Designing a minibinder for phosphoglycerate dehydrogenase

An arginine on a helix of phosphoglycerate dehydrogenase marks this binding site, offering a positive charge and a long side chain amid several loops. The binder is a 76-residue miniprotein.

Target sequence: MKILISDPIAEQGIKILKDAGFEVVEKTGLSPDELAEIIPEYNGIIVRSATKVTRKVIEAAKNLRVIGRAGIGLDNIDLQAAQEKGIKVVNTPTATSISVAELALGMMLSAARRIPQASNSTKAGKWEKKKFKGFELYGKKLGIIGLGRIGTELAKRAQALGMEVLAYDPYVKTSEYAQLVELDTLLKDSDYISLHIPKTEETTHILDKSAFEKMKQDVVIINCARGGVVDEEALYQAITDGKVRIAGIDVYEKEPAKENKLFELEQVIATPHIGAQTKEGQTRAGVQIAEKVKEILKA

Starting binder: MKEYYYFKTDDGWNMPVVFEREDPSKLNPTKEEIDEAIEGAKKYALYYGEIKAAEEFAKIVRENGISDPEKFKKKR

Structure prediction before any mutation:
Amino acid sequence: MKILISDPIAEQGIKILKDAGFEVVEKTGLSPDELAEIIPEYNGIIVRSATKVTRKVIEAAKNLRVIGRAGIGLDNIDLQAAQEKGIKVVNTPTATSISVAELALGMMLSAARRIPQASNSTKAGKWEKKKFKGFELYGKKLGIIGLGRIGTELAKRAQALGMEVLAYDPYVKTSEYAQLVELDTLLKDSDYISLHIPKTEETTHILDKSAFEKMKQDVVIINCARGGVVDEEALYQAITDGKVRIAGIDVYEKEPAKENKLFELEQVIATPHIGAQTKEGQTRAGVQIAEKVKEILKA
Amino acid sequence: MKEYYYFKTDDGWNMPVVFEREDPSKLNPTKEEIDEAIEGAKKYALYYGEIKAAEEFAKIVRENGISDPEKFKKKR
């Protein structure tokens, strides 16, 4: 049986598949049309976020039994088309949740102490000690929008730092790590707000102009979830109006974010969608997805 | 009346689940209550990408109701 690796995964995962006797073919950078041309040869495909497993690709498949996503997100896979063709879809929901929670916490600490700005200033030969007087996270309120695996890992860590944790979630109604509240209460009471939700019609611009107006003065916004859950124009305005003190952003409405007006603002800490980009998380994702694909194909 | 449970998945995640009980004095949920809980778990799974956990939950609940103590803990 043949398995296509369409996005790079950890070598340990590739070894698992080869040791199980599969023919493993690594081909990256294929367009959906190019992928549709070769997919008939394969019994399994493994992707990360870059490959789009569209309806066209799925309908071209002849021998495909499993689509494996090395990561949590499934927005690059046409799940309905896969179901119609009887193709199983598997992912790795535990592999990178700690990595993303750690980046979100790092963003919060960076915002509280303005670490990127202070580092740049000092390396430029300045000594702006008074400018970079900061805040402690201790005793502050963190509002988590979305209390799945990632939001829960953040809540645990924030509690350990002495923060009071509030959360809003459409499906989770109790937690030992957070007080579940309505969204408006979260907006009104939080010093820091971190999003850990997928992008859906319901979550698109969940933080819009109206949401920012309900927030505390000097709120900090952290988005390590998906581009588009925060209205970027509204965020720009909320920062320039002084409502939002600092924003930490790992994801963008348009990616790659080569040009974004938010980058004009000193109050924006920006990273290039690296929440899952750790050695440990990528190794776990590669190993876990390889094991799941192997299990499906050997059943 | 909503009763909140955690369903322990094979990978150790405590997935939150909700049963809406028409008669909480009865030990076993009705078929309708089970089907609603399964539908809720599917929505949670789609929202957070917990595909396998929803399948595990559905299988165990259809076979046993909520009486598998290794897999369920009622939230107070």

All structures, and all verdicts on whether binding rises, falls or holds, are computed rather than measured. Each variant makes substitutions in the baseline, the best binder so far.

1. Binder loop residue L27 has no lasting target contact, while Y47 in helix 1 lies against target P170, Y171, I197, P198 and T203. Does L27->K/Y47->F improve binding over the baseline? Prediction: No, binding is on a par, and the baseline stays. F47 keeps those contacts and adds target T200, and K27 stays free, suggesting that the tyrosine's hydroxyl is dispensable.

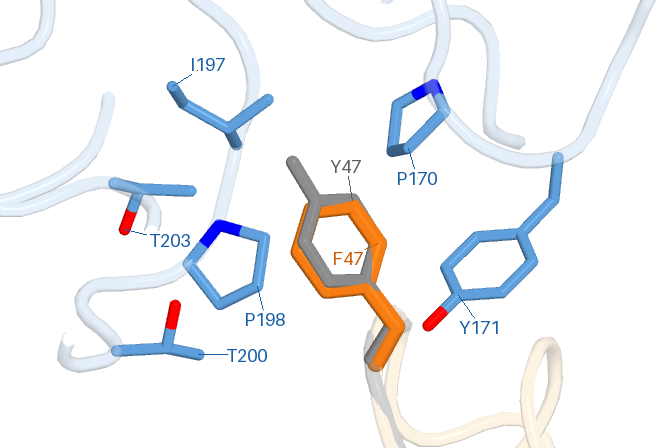
Y47->F beside target P170, Y171, I197, P198, T200 and T203, with the old side chain gray, the new one orange and target residues blue. Here and below, any dashes link polar atoms that lie close in one sampled model; the text counts only contacts that most of the models share.

2. In a binder loop, the G49 backbone hydrogen-bonds to target N91, and E50 touches target P93 and forms a salt bridge with the site's arginine, R149. Is G49->A/E50->V a tighter or looser binder than the baseline? Prediction: Looser. No reliable binding pose emerges. Valine cannot form the salt bridge and alanine may strain the loop, so either could be responsible.

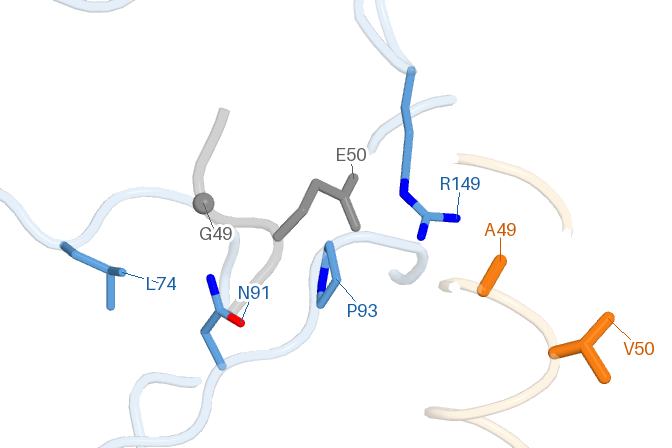
G49->A/E50->V, overlaid on the baseline pose, near target L74, N91, P93 and R149.

3. Binder E50 pairs with target R149, and K75, in the binder's tail, rests on target T174. Which way does affinity move with E50->D/K75->V? Prediction: Sharply upward, making this the baseline. The shorter D50 keeps the salt bridge, V75 only grazes T174, and binder Y6 moves its hydrogen bond from the backbone of target T174 to that of E176. This edge may settle more comfortably, but neither substitution can be credited alone.

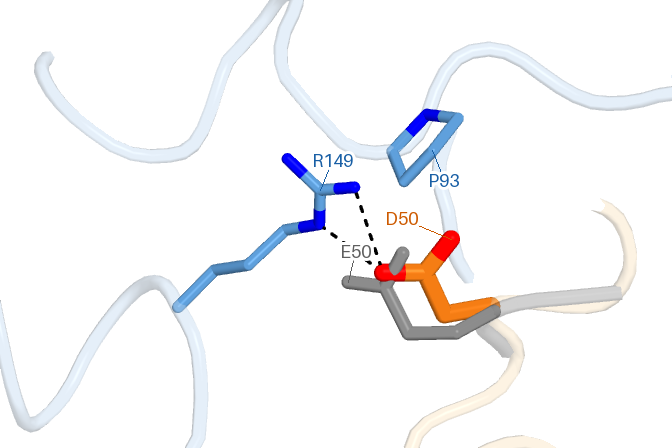
E50->D beside target P93 and R149.

4. Binder Y48, in helix 1, lies against target G146, L147, G148 and P198, hydrogen-bonding to D169 and the L147 backbone. Binder D50 pairs with target R149. True or false: Y48->R/D50->L would outperform the baseline? Prediction: False, it would fall far short. The binder cannot be placed with confidence. Arginine probably fits the ring's niche poorly, and leucine offers R149 no opposite charge.

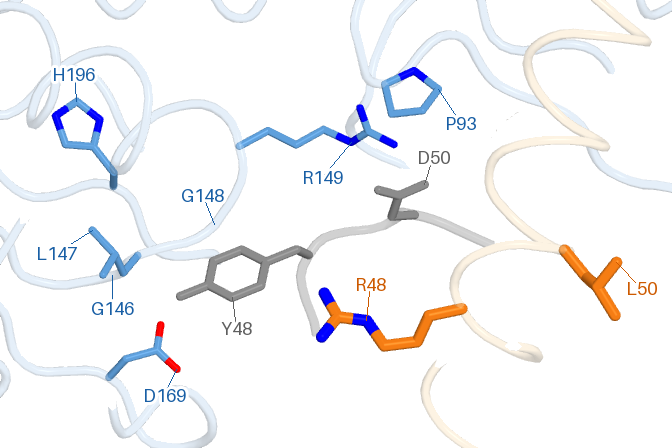
Y48->R/D50->L, overlaid on the baseline pose, near target P93, G146 to R149, D169 and H196.

5. On binder helix 1, Y44 touches target Y171 and V172 and hydrogen-bonds to the L147 backbone, while Y47 covers target P170, Y171 and P198. Does Y44->D/Y47->L improve binding? Prediction: No, binding declines steeply. The model finds no dependable pose, plausibly because the smaller side chains cannot replace two aromatic faces against the target's proline and tyrosine rings.

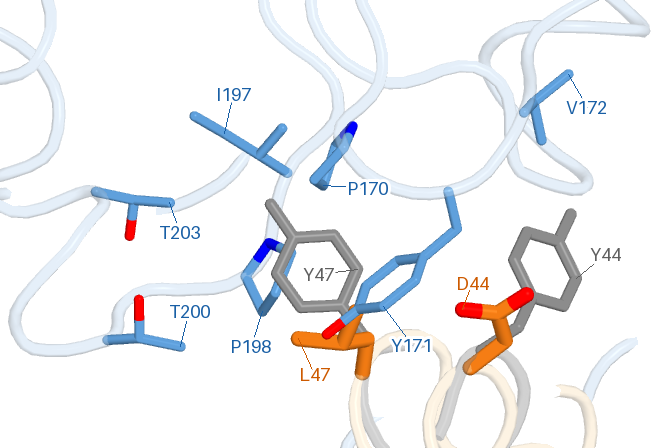
Y44->D/Y47->L, overlaid on the baseline pose, near target P170, Y171, V172, I197 and P198.

6. Binder Y44 contacts target L147, Y171 and V172, whereas the terminal R76 has no regular partner. Is Y44->W/R76->A tighter or looser than the baseline? Prediction: Looser. W44 retains only target Y171, and A76 stays free. The lost hydrogen bond and packing suggest that not every aromatic ring suits position 44.

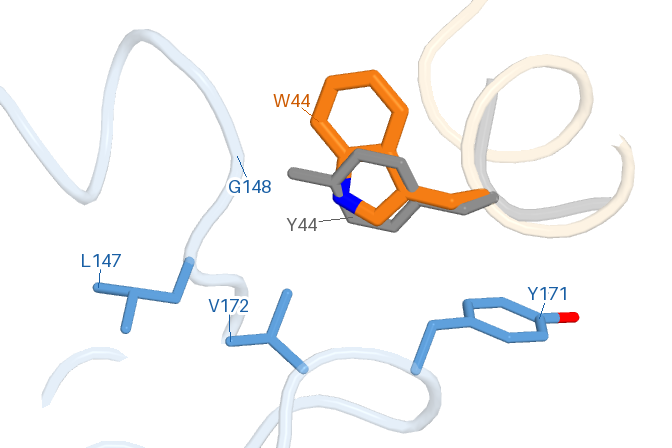
Y44->W beside target L147, G148, Y171 and V172.

7. Binder Y6, in strand 1, touches target E176 and hydrogen-bonds to its backbone, and Y48 bonds to target L147 and D169. Where does affinity go with Y6->F/Y48->R? Prediction: Far downward. No trustworthy pose results. Both variants carrying R48 fare badly, which points to the loss of Y48, although neither isolates it.

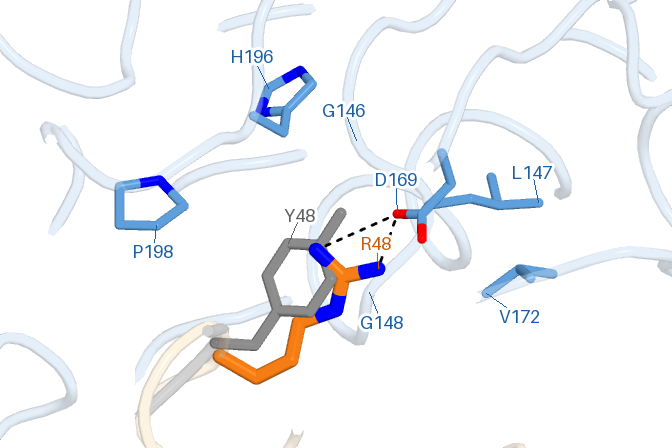
Y48->R beside target G146, L147, G148, D169 and P198.

8. Binder K73, in strand 3, forms a salt bridge with target E176, while R76 holds no contact. True or false: K73->R/R76->E would outperform the baseline? Prediction: True, and it becomes the baseline. R73 keeps the salt bridge, E76 finds no partner, and binder W13 loses contact with target G148 and T152. These contacts do not explain the gain.

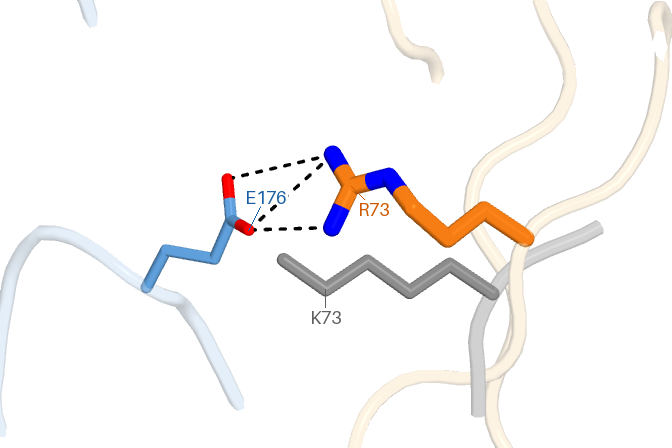
K73->R beside target E176.

9. Around the binder's first two strands, T9 brushes target R149, D11 pairs with its charge and W13 leans on it. Binder I51, in helix 2, currently has no stable contact. Does T9->W/D11->S/W13->E/I51->L improve binding? Prediction: No, binding declines greatly. The pose becomes uncertain. Depriving R149 of both a salt bridge and an aromatic neighbour is a likely cause, though four simultaneous substitutions blur the blame.

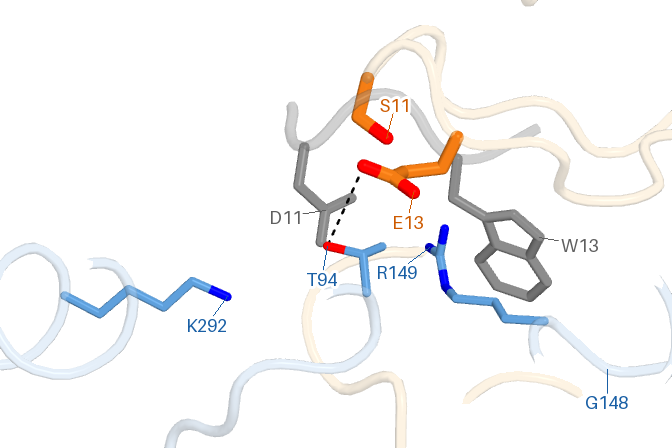
D11->S/W13->E near target T94, G148, R149 and K292.

10. Binder D50 and R73 form salt bridges with target R149 and E176, respectively. Is D50->E/R73->K a tighter or looser binder? Prediction: Neither; affinity roughly matches the baseline, which stays. E50 keeps its bridge and adds packing on R149, K73 lets go of E176, and binder W13 regains target G148 and T152. Gains and losses may cancel.

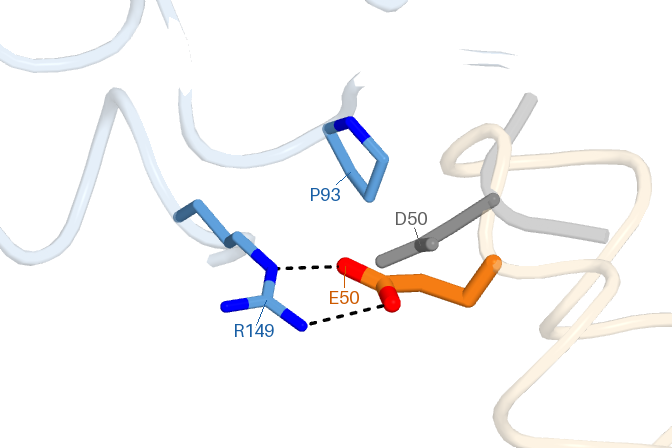
D50->E beside target P93 and R149.

11. Binder P16, in strand 2, sits against target V172, and D50 meets target P93 and R149. Which way does affinity move with P16->V/D50->E? Prediction: Steeply downward. The binder shifts, V16 meets target T174 instead, and binder Y44 loses target L147 and Y171. E50 keeps its salt bridge and is tolerated in variant 10, so losing the rigid proline is the likelier cause.

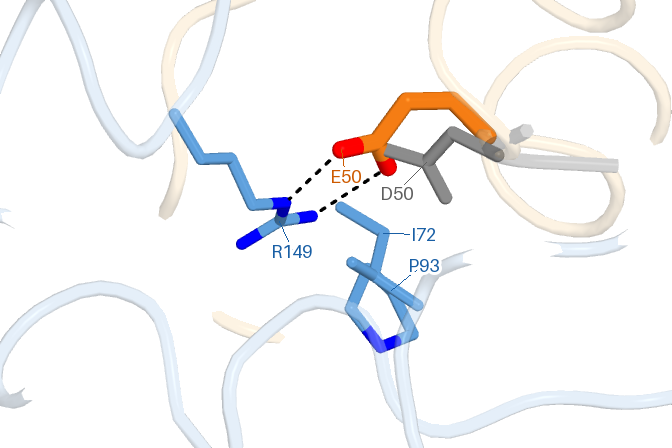
D50->E beside target I72, P93 and R149.

12. Binder Y6 holds the backbone of target E176, while I51 lacks a consistent partner. True or false: Y6->W/I51->R would outperform the baseline? Prediction: False, it would do far worse. W6 still touches and hydrogen-bonds to E176, and R51 makes no lasting contact, so the contacts leave the drop unexplained. Added bulk or charge may contribute.

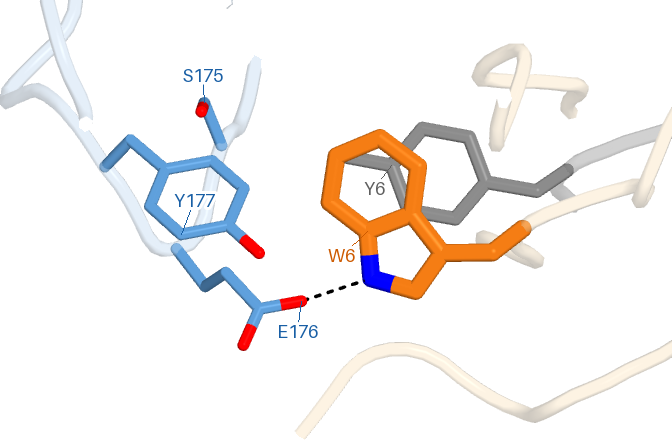
Y6->W beside target S175, E176 and Y177.

13. Binder Y6 lies on target E176, and V75 skims target T174. Does Y6->N/V75->K improve on the baseline? Prediction: No, binding falls sharply. N6 hardly reaches E176, while K75 rests on T174 and hydrogen-bonds to its backbone. Together with variant 3, this hints that valine suits position 75 better despite its lighter touch, though N6 may share the blame.

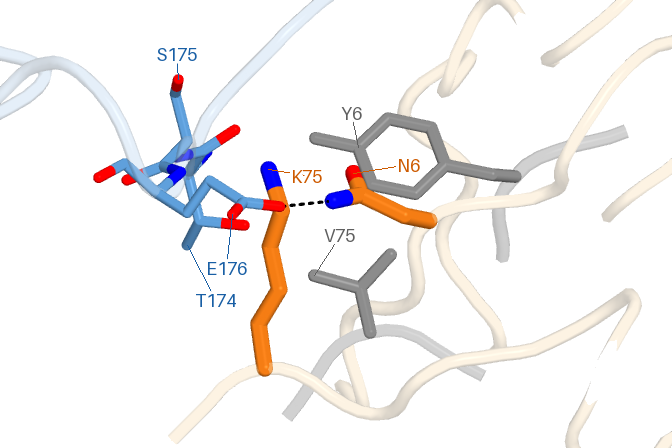
Y6->N/V75->K beside target T174, S175 and E176.

14. Binder Y6 and R73 both engage target E176, D50 pairs with target R149, and L46 in helix 1 has no settled contact. Is Y6->Q/L46->I/D50->E/R73->K tighter or looser than the baseline? Prediction: Tighter, and it becomes the baseline. I46 reaches target L79, E50 lies along R149 with the salt bridge intact, Q6 grazes target T174, and K73 is free. Since D50->E/R73->K alone ties, the gain probably involves I46's new hydrophobic contact, Q6 or both.

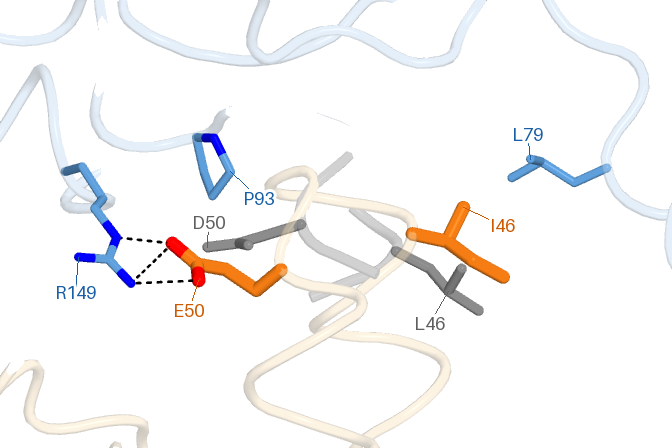
L46->I/D50->E beside target L79, P93 and R149.

Variant 14 is the best overall and is predicted to bind far better than the start, from which it differs by Y6->Q/L46->I/K75->V/R76->E.

Final binder: MKEYYQFKTDDGWNMPVVFEREDPSKLNPTKEEIDEAIEGAKKYAIYYGEIKAAEEFAKIVRENGISDPEKFKKVE

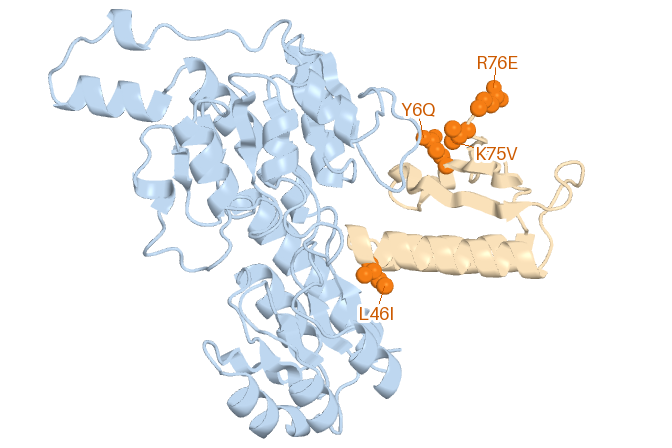
The final complex, with the target pale blue, the binder pale orange and side chains that differ from the start as orange spheres.

What does this target want from a binder? The predictions favor aromatic rings on binder helix 1: tyrosine at 44 against target Y171, tyrosine or phenylalanine at 47 against target P170 and P198, and tyrosine at 48 bonding to target L147 and D169. Around target R149, they favor binder D11, W13 and either acidic residue at 50. Binder G49 and P16 appear worth keeping, and the best design adds isoleucine at 46 against target L79, glutamine at 6, valine at 75 and glutamate at 76.

The predictions disfavor variants that remove R149's acidic partners, replace the helix tyrosines with nonaromatic residues, or carry W44, V16, W6 with R51, or N6 with K75. Because every variant combines substitutions, each preference for a single position remains an inference.